The binder covered a surface of strands, a protruding loop and arginine-bearing helices on its target, a ferrous iron transporter FeoA-like domain-containing protein.

Target sequence: MVSLVNVPVSKVVIVKGFAGGRGMVMRLMQLGIHPGDRIRVLSVAPFGGAIFIENLTSGGKVAIGRGIARRIIVDYV

Starting binder, 79 residues: RIQVFEEFEEEVDDPDAQELRKLFNELLSVVNDEERFKRAYDELARRFKRLLKKNPSLEKDFRRFERFYFTILRYLEEQ

Structure prediction before any mutation:
Amino acid sequence: MVSLVNVPVSKVVIVKGFAGGRGMVMRLMQLGIHPGDRIRVLSVAPFGGAIFIENLTSGGKVAIGRGIARRIIVDYV
Amino acid sequence: RIQVFEEFEEEVDDPDAQELRKLFNELLSVVNDEERFKRAYDELARRFKRLLKKNPSLEKDFRRFERFYFTILRYLEEQ
């Protein structure tokens, strides 16, 4: 299992869970990201910038900060 | 359409990198307004290119930034 921040561009992963307390988990689920979702990393901004991802399960597209992305735990598919 | 969730920004010591991040955050704040998004990118790119003249080692970072912008723009245009 790895953090989403370490996933290379173009790779597809499955969300396994979230690191953090109940408030962080609720916030991540409000973003529309749930365990079992398939995520593709589309692009990563330089200088610790946001990660642009596509949620292949929901069809949503999200730019998330690296602090949030660090808390999303995934496996390669 | 594109949801943006920024939290817990990483510390950046370089003042030029800090300035670019502020402009980048402004760029994302208008990501769903295509005309404002393009204008914000133009300003950020101009500032980045001035820094490239003084520090050519930033060229790879500029290419990553450029790719990030056009990847997002492509998805905006597909709607």

All structures and binding effects described here were computed, not measured.

The binder's short strand paired backbone to backbone with target Lys61, Ala63 and Gly65. Its three helices surrounded target Phe47, and the third also lay across target Phe52. Each mutant was compared with the baseline, the best design up to that point.

The first mutant, Val4 to Leu in the strand with Glu10 to Thr in the following loop, was a poorer predicted binder. Leucine sat more closely against target Ala63, but threonine gave up the salt bridges to target Arg66 and Arg70, a loss that may have outweighed the added packing.

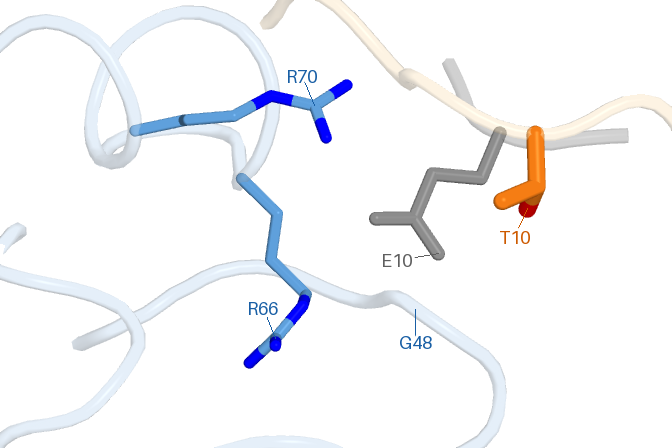
Glu10 to Thr near target Arg66 and Arg70, with the old side chain gray, the new one orange and target residues blue. Throughout, dashed lines are the polar contacts of just the one model drawn; the discussion ignores those that don't recur across predictions.

Gln3 to Arg with Phe5 to Asp, both in the strand, was expected to give a stronger binder. Backbone pairing survived, while Arg3 added a hydrogen bond to the backbone of target Gln30 and lay against target Leu31. Asp5 retained the ring's packing partners and formed a salt bridge with target Arg27. Either new polar contact could have helped, and both replacements entered the baseline.

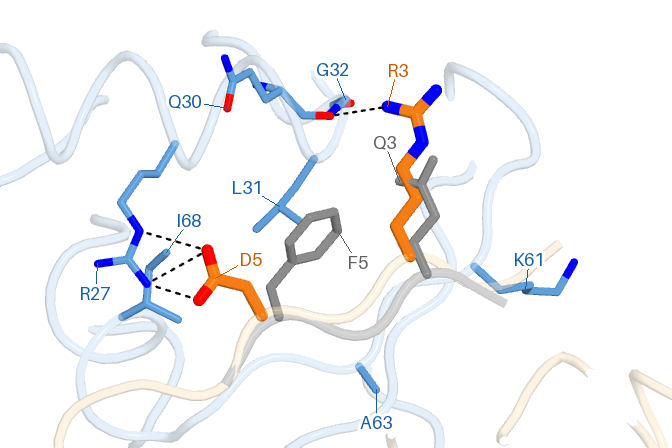
Gln3 to Arg and Phe5 to Asp, with target Arg27, Gln30 and Leu31.

Ile2 to Gln, just before the strand, with Tyr75 to Trp in the third helix was predicted to be very harmful. Ile2 had rested against target Phe52, Lys61 and Val62, and Tyr75 against that same lysine. The mutant could not be placed reliably, so lost hydrophobic contact and excess bulk were only possible explanations.

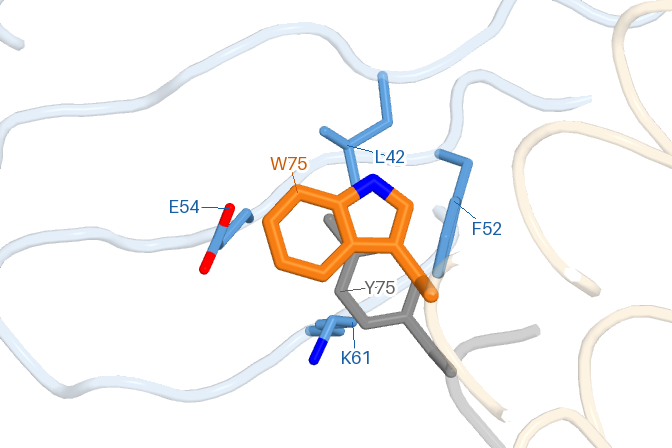
Tyr75 to Trp, with target Leu42, Phe52, Glu54 and Lys61.

Glu7 to Ala, in the loop after the strand, was predicted to be harmless, though no improvement, and was not kept. Alanine still touched target Ile68 but lost the salt bridge to target Arg27, perhaps dispensable because binder Asp5 also engaged that arginine.

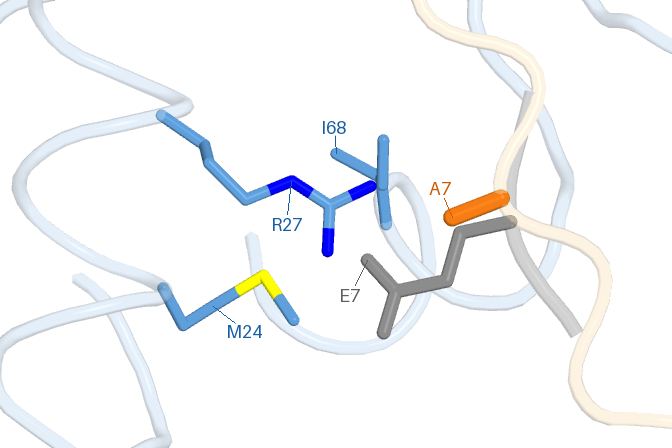
Glu7 to Ala, with target Arg27 and Ile68.

Phe8 to Trp, in the same loop, left predicted binding about the same. Phenylalanine had only grazed target Gly67, whereas the larger indole lay on target Gly48 and Gly49. The added contact brought no clear benefit, and the baseline stood.

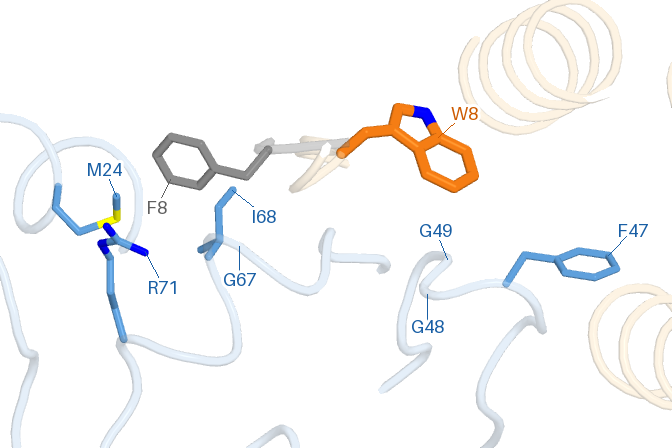
Phe8 to Trp, with target Gly48, Gly49 and Gly67.

Combining Glu7 to Ala with Thr71 to Asn, in the third helix, gave a much poorer predicted binder. Thr71 had touched target Leu42, Ser43 and Phe52, but asparagine kept only the serine. Since the alanine alone had been tolerated, the likelier cause was asparagine, which lacks threonine's methyl group for hydrophobic neighbours.

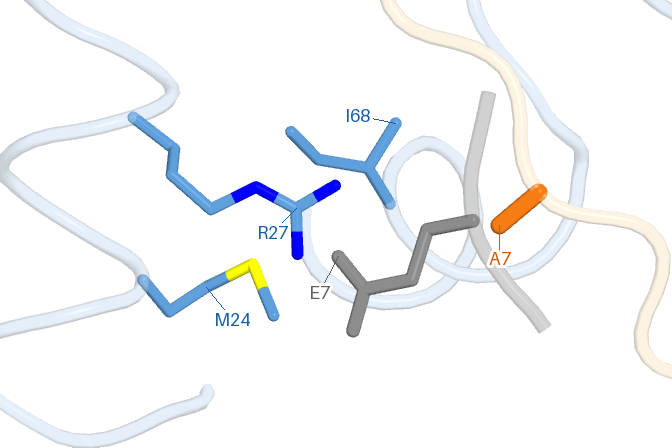
Glu7 to Ala, with target Met24, Arg27 and Ile68.

With Phe68 to Leu, also in the third helix, the design was expected to be a much weaker binder. The ring had spanned target Ser43, Val44, Ala45, Ala50 and Phe52, and leucine no longer reached Val44 or Ala50. Hydrophobicity alone was apparently insufficient without the ring's breadth.

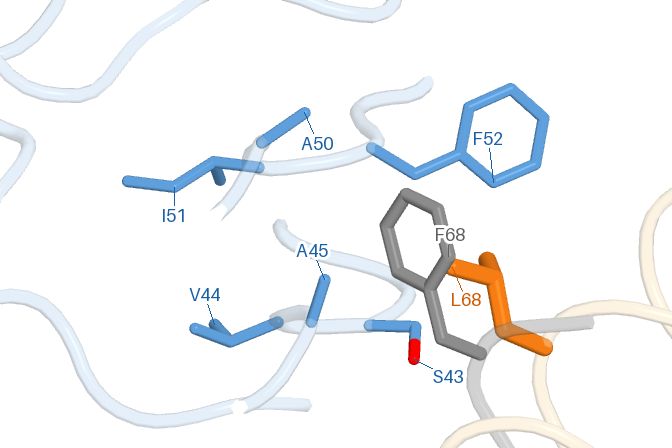
Phe68 to Leu, with target Val44, Ala50 and Phe52.

Arg3 to Val with Thr71 to Phe was predicted to be very harmful. No dependable complex emerged to explain why. Valine could not supply arginine's side-chain hydrogen bond to target Gln30, and phenylalanine may have crowded target Leu42 and Phe52, but the effects could not be separated.

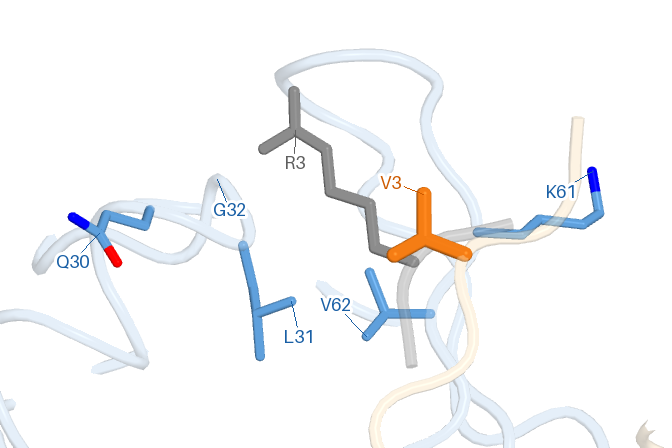
Arg3 to Val, with target Gln30 and Leu31.

Val4 to Trp in the strand and Asp61 to Phe in the third helix made a far poorer predicted binder. Val4 had brushed target Leu31 and Ala63, while Asp61 had lain against target Pro46 and Phe47. Large rings may not have fitted, although the mutant's placement was too uncertain to tell.

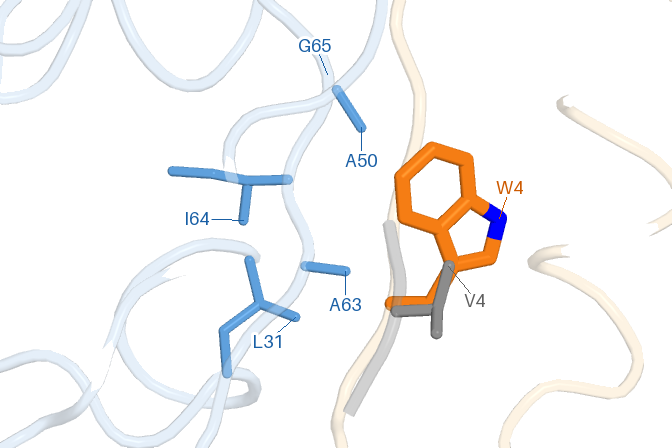
Val4 to Trp, with target Leu31 and Ala63.

The mutant pairing Glu10 to Asp with Leu28 to Glu, in the first helix, was expected to be a much weaker binder. The original contacts were faint, Glu10 with target Arg70 and Leu28 with target Ala50 and Ala63. A charge in nonpolar surroundings may have been costly, but there was no trustworthy bound structure to check.

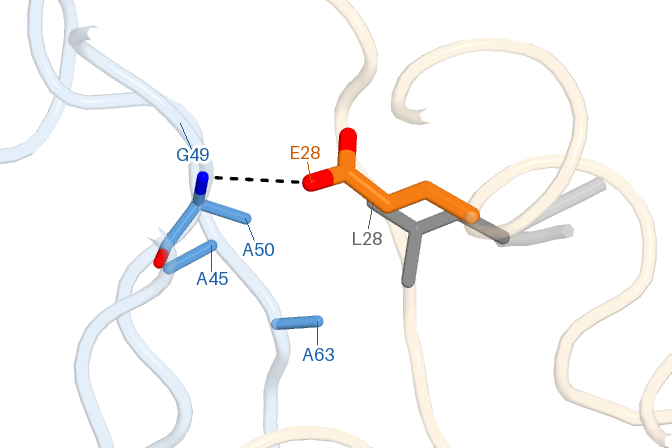
Leu28 to Glu, with target Ala50 and Ala63.

Ile2 to Tyr with Glu10 to Asn was predicted to do great harm. The binder found no convincing position on the target. Both mutants altering Ile2 had fared badly, suggesting that its fit against target Phe52 and Val62 mattered, though each carried a second replacement.

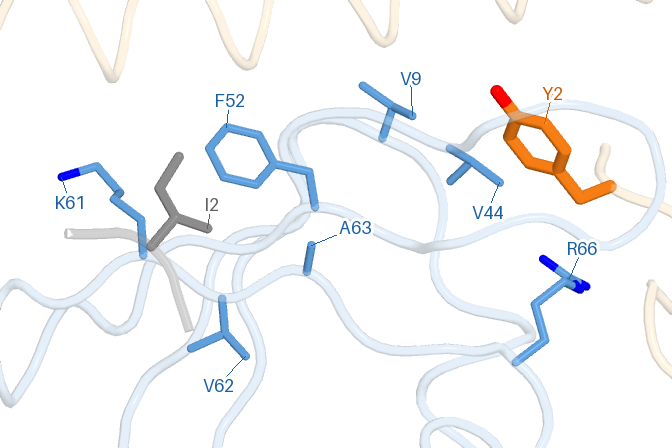
Ile2 to Tyr, with the mutant overlaid on the earlier design's pose, near target Phe52, Lys61 and Val62.

Glu10 to Phe, together with Phe65 to Tyr in the third helix, yielded a much poorer predicted binder. Phe10 reached target Gly48 and Tyr65 stayed against target Pro46, while binder Phe48 lost touch with target Phe47. The added hydroxyl might have disturbed helix packing, but the contacts did not establish a cause.

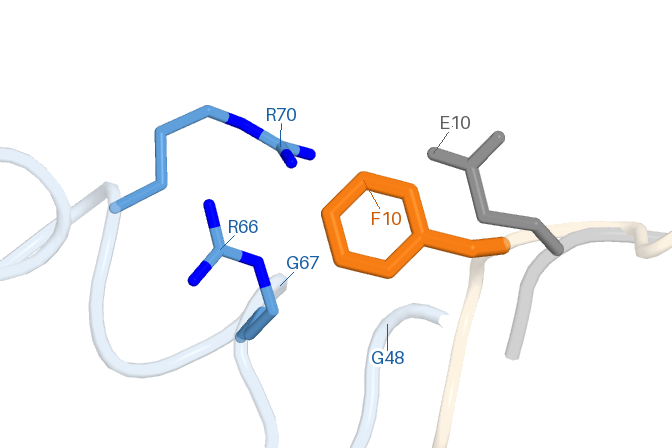
Glu10 to Phe, with target Gly48 and Arg70.

Tyr75 to Ala was predicted to be helpful and joined the baseline. Tyrosine had been leaning only on target Lys61, whereas alanine touched target Phe52 as well. A small, helix-favouring side chain plausibly let this end of the third helix settle closer.

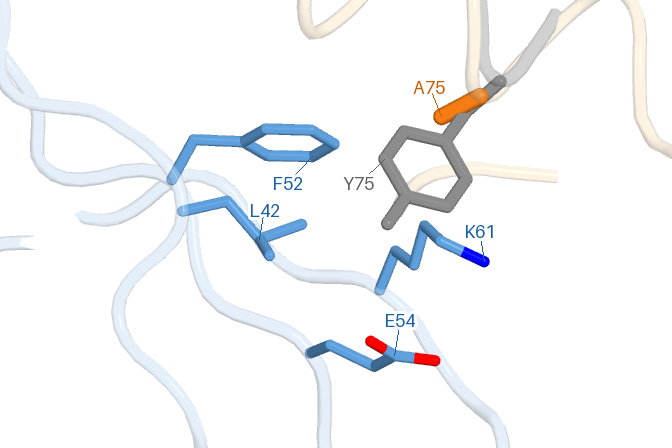
Tyr75 to Ala, with target Phe52 and Lys61.

Phe68 to Leu, repeated on this baseline, was again expected to give a much weaker binder. Contact with target Val44 and Ala50 vanished as before, and binder Leu20, Phe48 and Leu58 all parted from target Phe47. The ring at binder position 68 thus seemed to help seat the whole helical bundle.

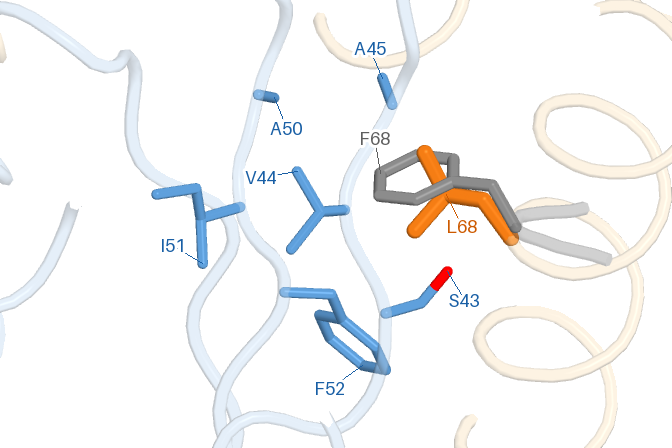
Phe68 to Leu, with target Ser43, Val44, Ala45, Ala50 and Phe52.

Ala75 to Trp produced a poorer predicted binder. Tryptophan kept alanine's partners and added target Leu42 and Glu54, so touching more of the target was no guarantee of improvement. Alanine had now outperformed both aromatic residues tried here, consistent with limited room.

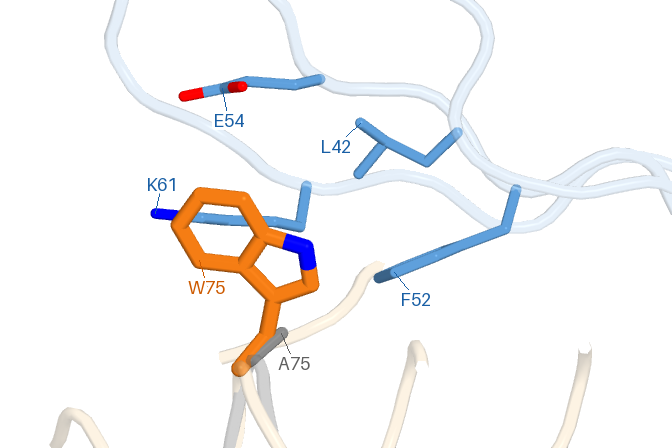
Ala75 to Trp, with target Leu42, Phe52, Glu54 and Lys61.

Phe8 to Tyr with Ala17 to Val, in the first helix, gave a better predicted binder and became the baseline. The binder's ring shifted from target Gly49 and Gly65 to Gly48 and Gly49, and valine rested on target Phe47, which alanine had scarcely reached. Binder Glu7 also gained a backbone hydrogen bond with target Arg66. The pair may have enclosed the target loop more snugly, but neither replacement was tested alone.

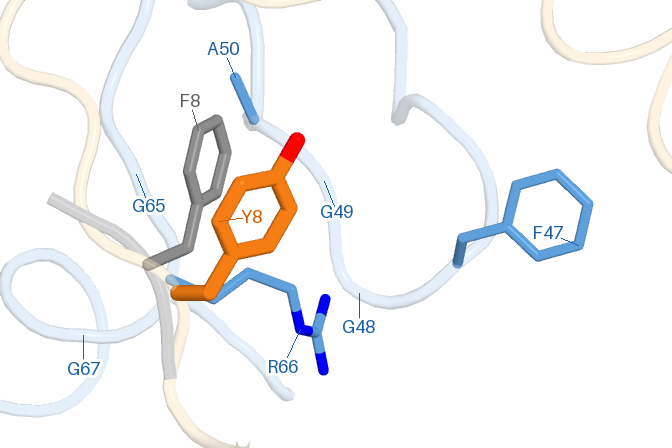
Phe8 to Tyr, with target Gly48, Gly49 and Gly65.

Val17 to Ala with Ile72 to Val, in the third helix, was predicted to be harmful. Alanine lost steady contact with target Phe47, while Val72 still met target Phe52. Both replacements trimmed hydrophobic side chains, and either could have loosened the fit.

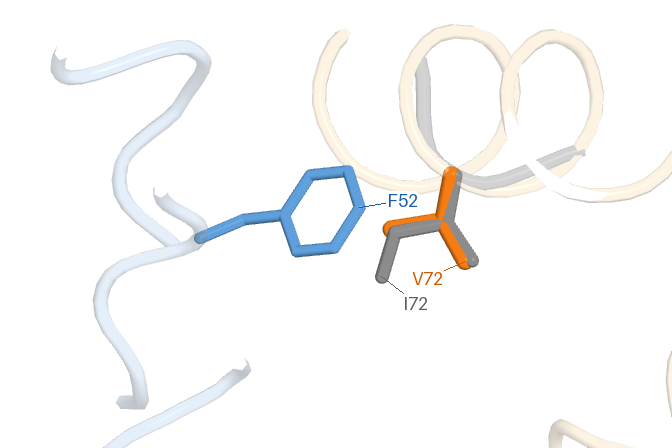
Ile72 to Val, with target Phe52.

Val17 to Ala with Arg50 to Glu, in the second helix, was expected to make a far weaker binder. This time alanine still touched target Phe47, and binder position 50 had no lasting target contact before or after. Binder Tyr8 lost target Gly48, and binder Glu9 lost its salt bridge to target Arg66. The charge reversal may have acted indirectly, but the contacts left the size of the effect unexplained.

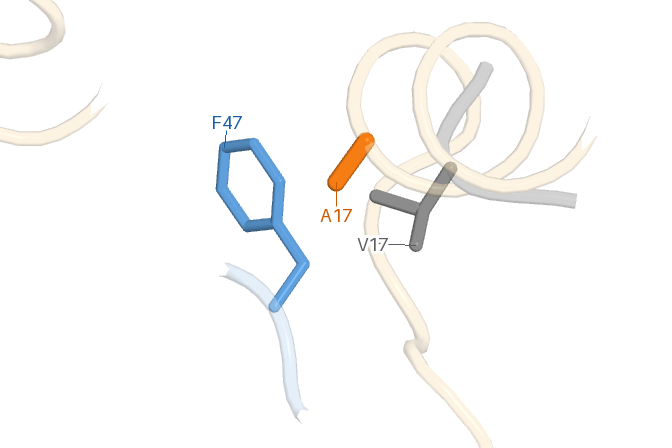
Val17 to Ala, with target Phe47.

The best design overall carried Gln3 to Arg, Phe5 to Asp, Phe8 to Tyr, Ala17 to Val and Tyr75 to Ala. It was a far better predicted binder than the start, with a confidently modelled interface.

Final sequence: RIRVDEEYEEEVDDPDVQELRKLFNELLSVVNDEERFKRAYDELARRFKRLLKKNPSLEKDFRRFERFYFTILRALEEQ

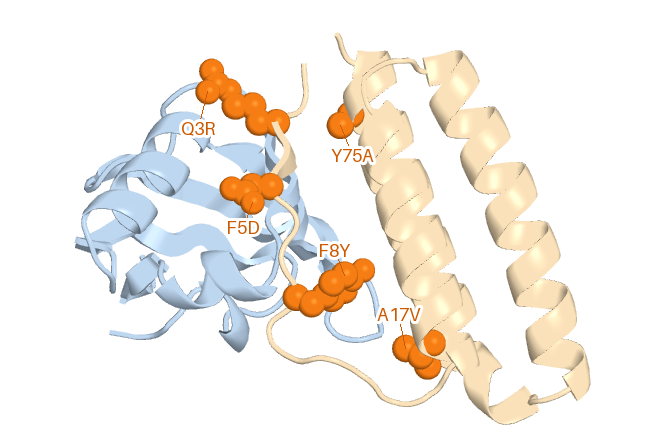
The final complex, with the target pale blue, the binder pale orange and side chains that differ from the start as orange spheres.

The predictions favoured a binder strand paired with target Lys61, Ala63 and Gly65. Along it, the best design placed hydrophobic Ile2 against target Phe52, the hydrogen-bond donor Arg3 by target Gln30 and acidic Asp5 by target Arg27. Around target Phe47 they favoured a largely hydrophobic cradle including binder Val17, Leu20, Phe48 and Leu58, with aromatic Tyr8 over the adjoining target glycines. Support for Arg3 and Asp5, as for Tyr8 and Val17, came only in pairs.

On the binder's third helix, the clearest predicted preferences were a broad aromatic ring at position 68 and a small side chain at 75, with threonine probably preferred at 71. The predictions argued against shrinking Phe68 or putting a large ring at 75 and, less certainly, against replacing Ile2, adding bulky rings at 4 or 61, or introducing acidic residues at 28 or 50.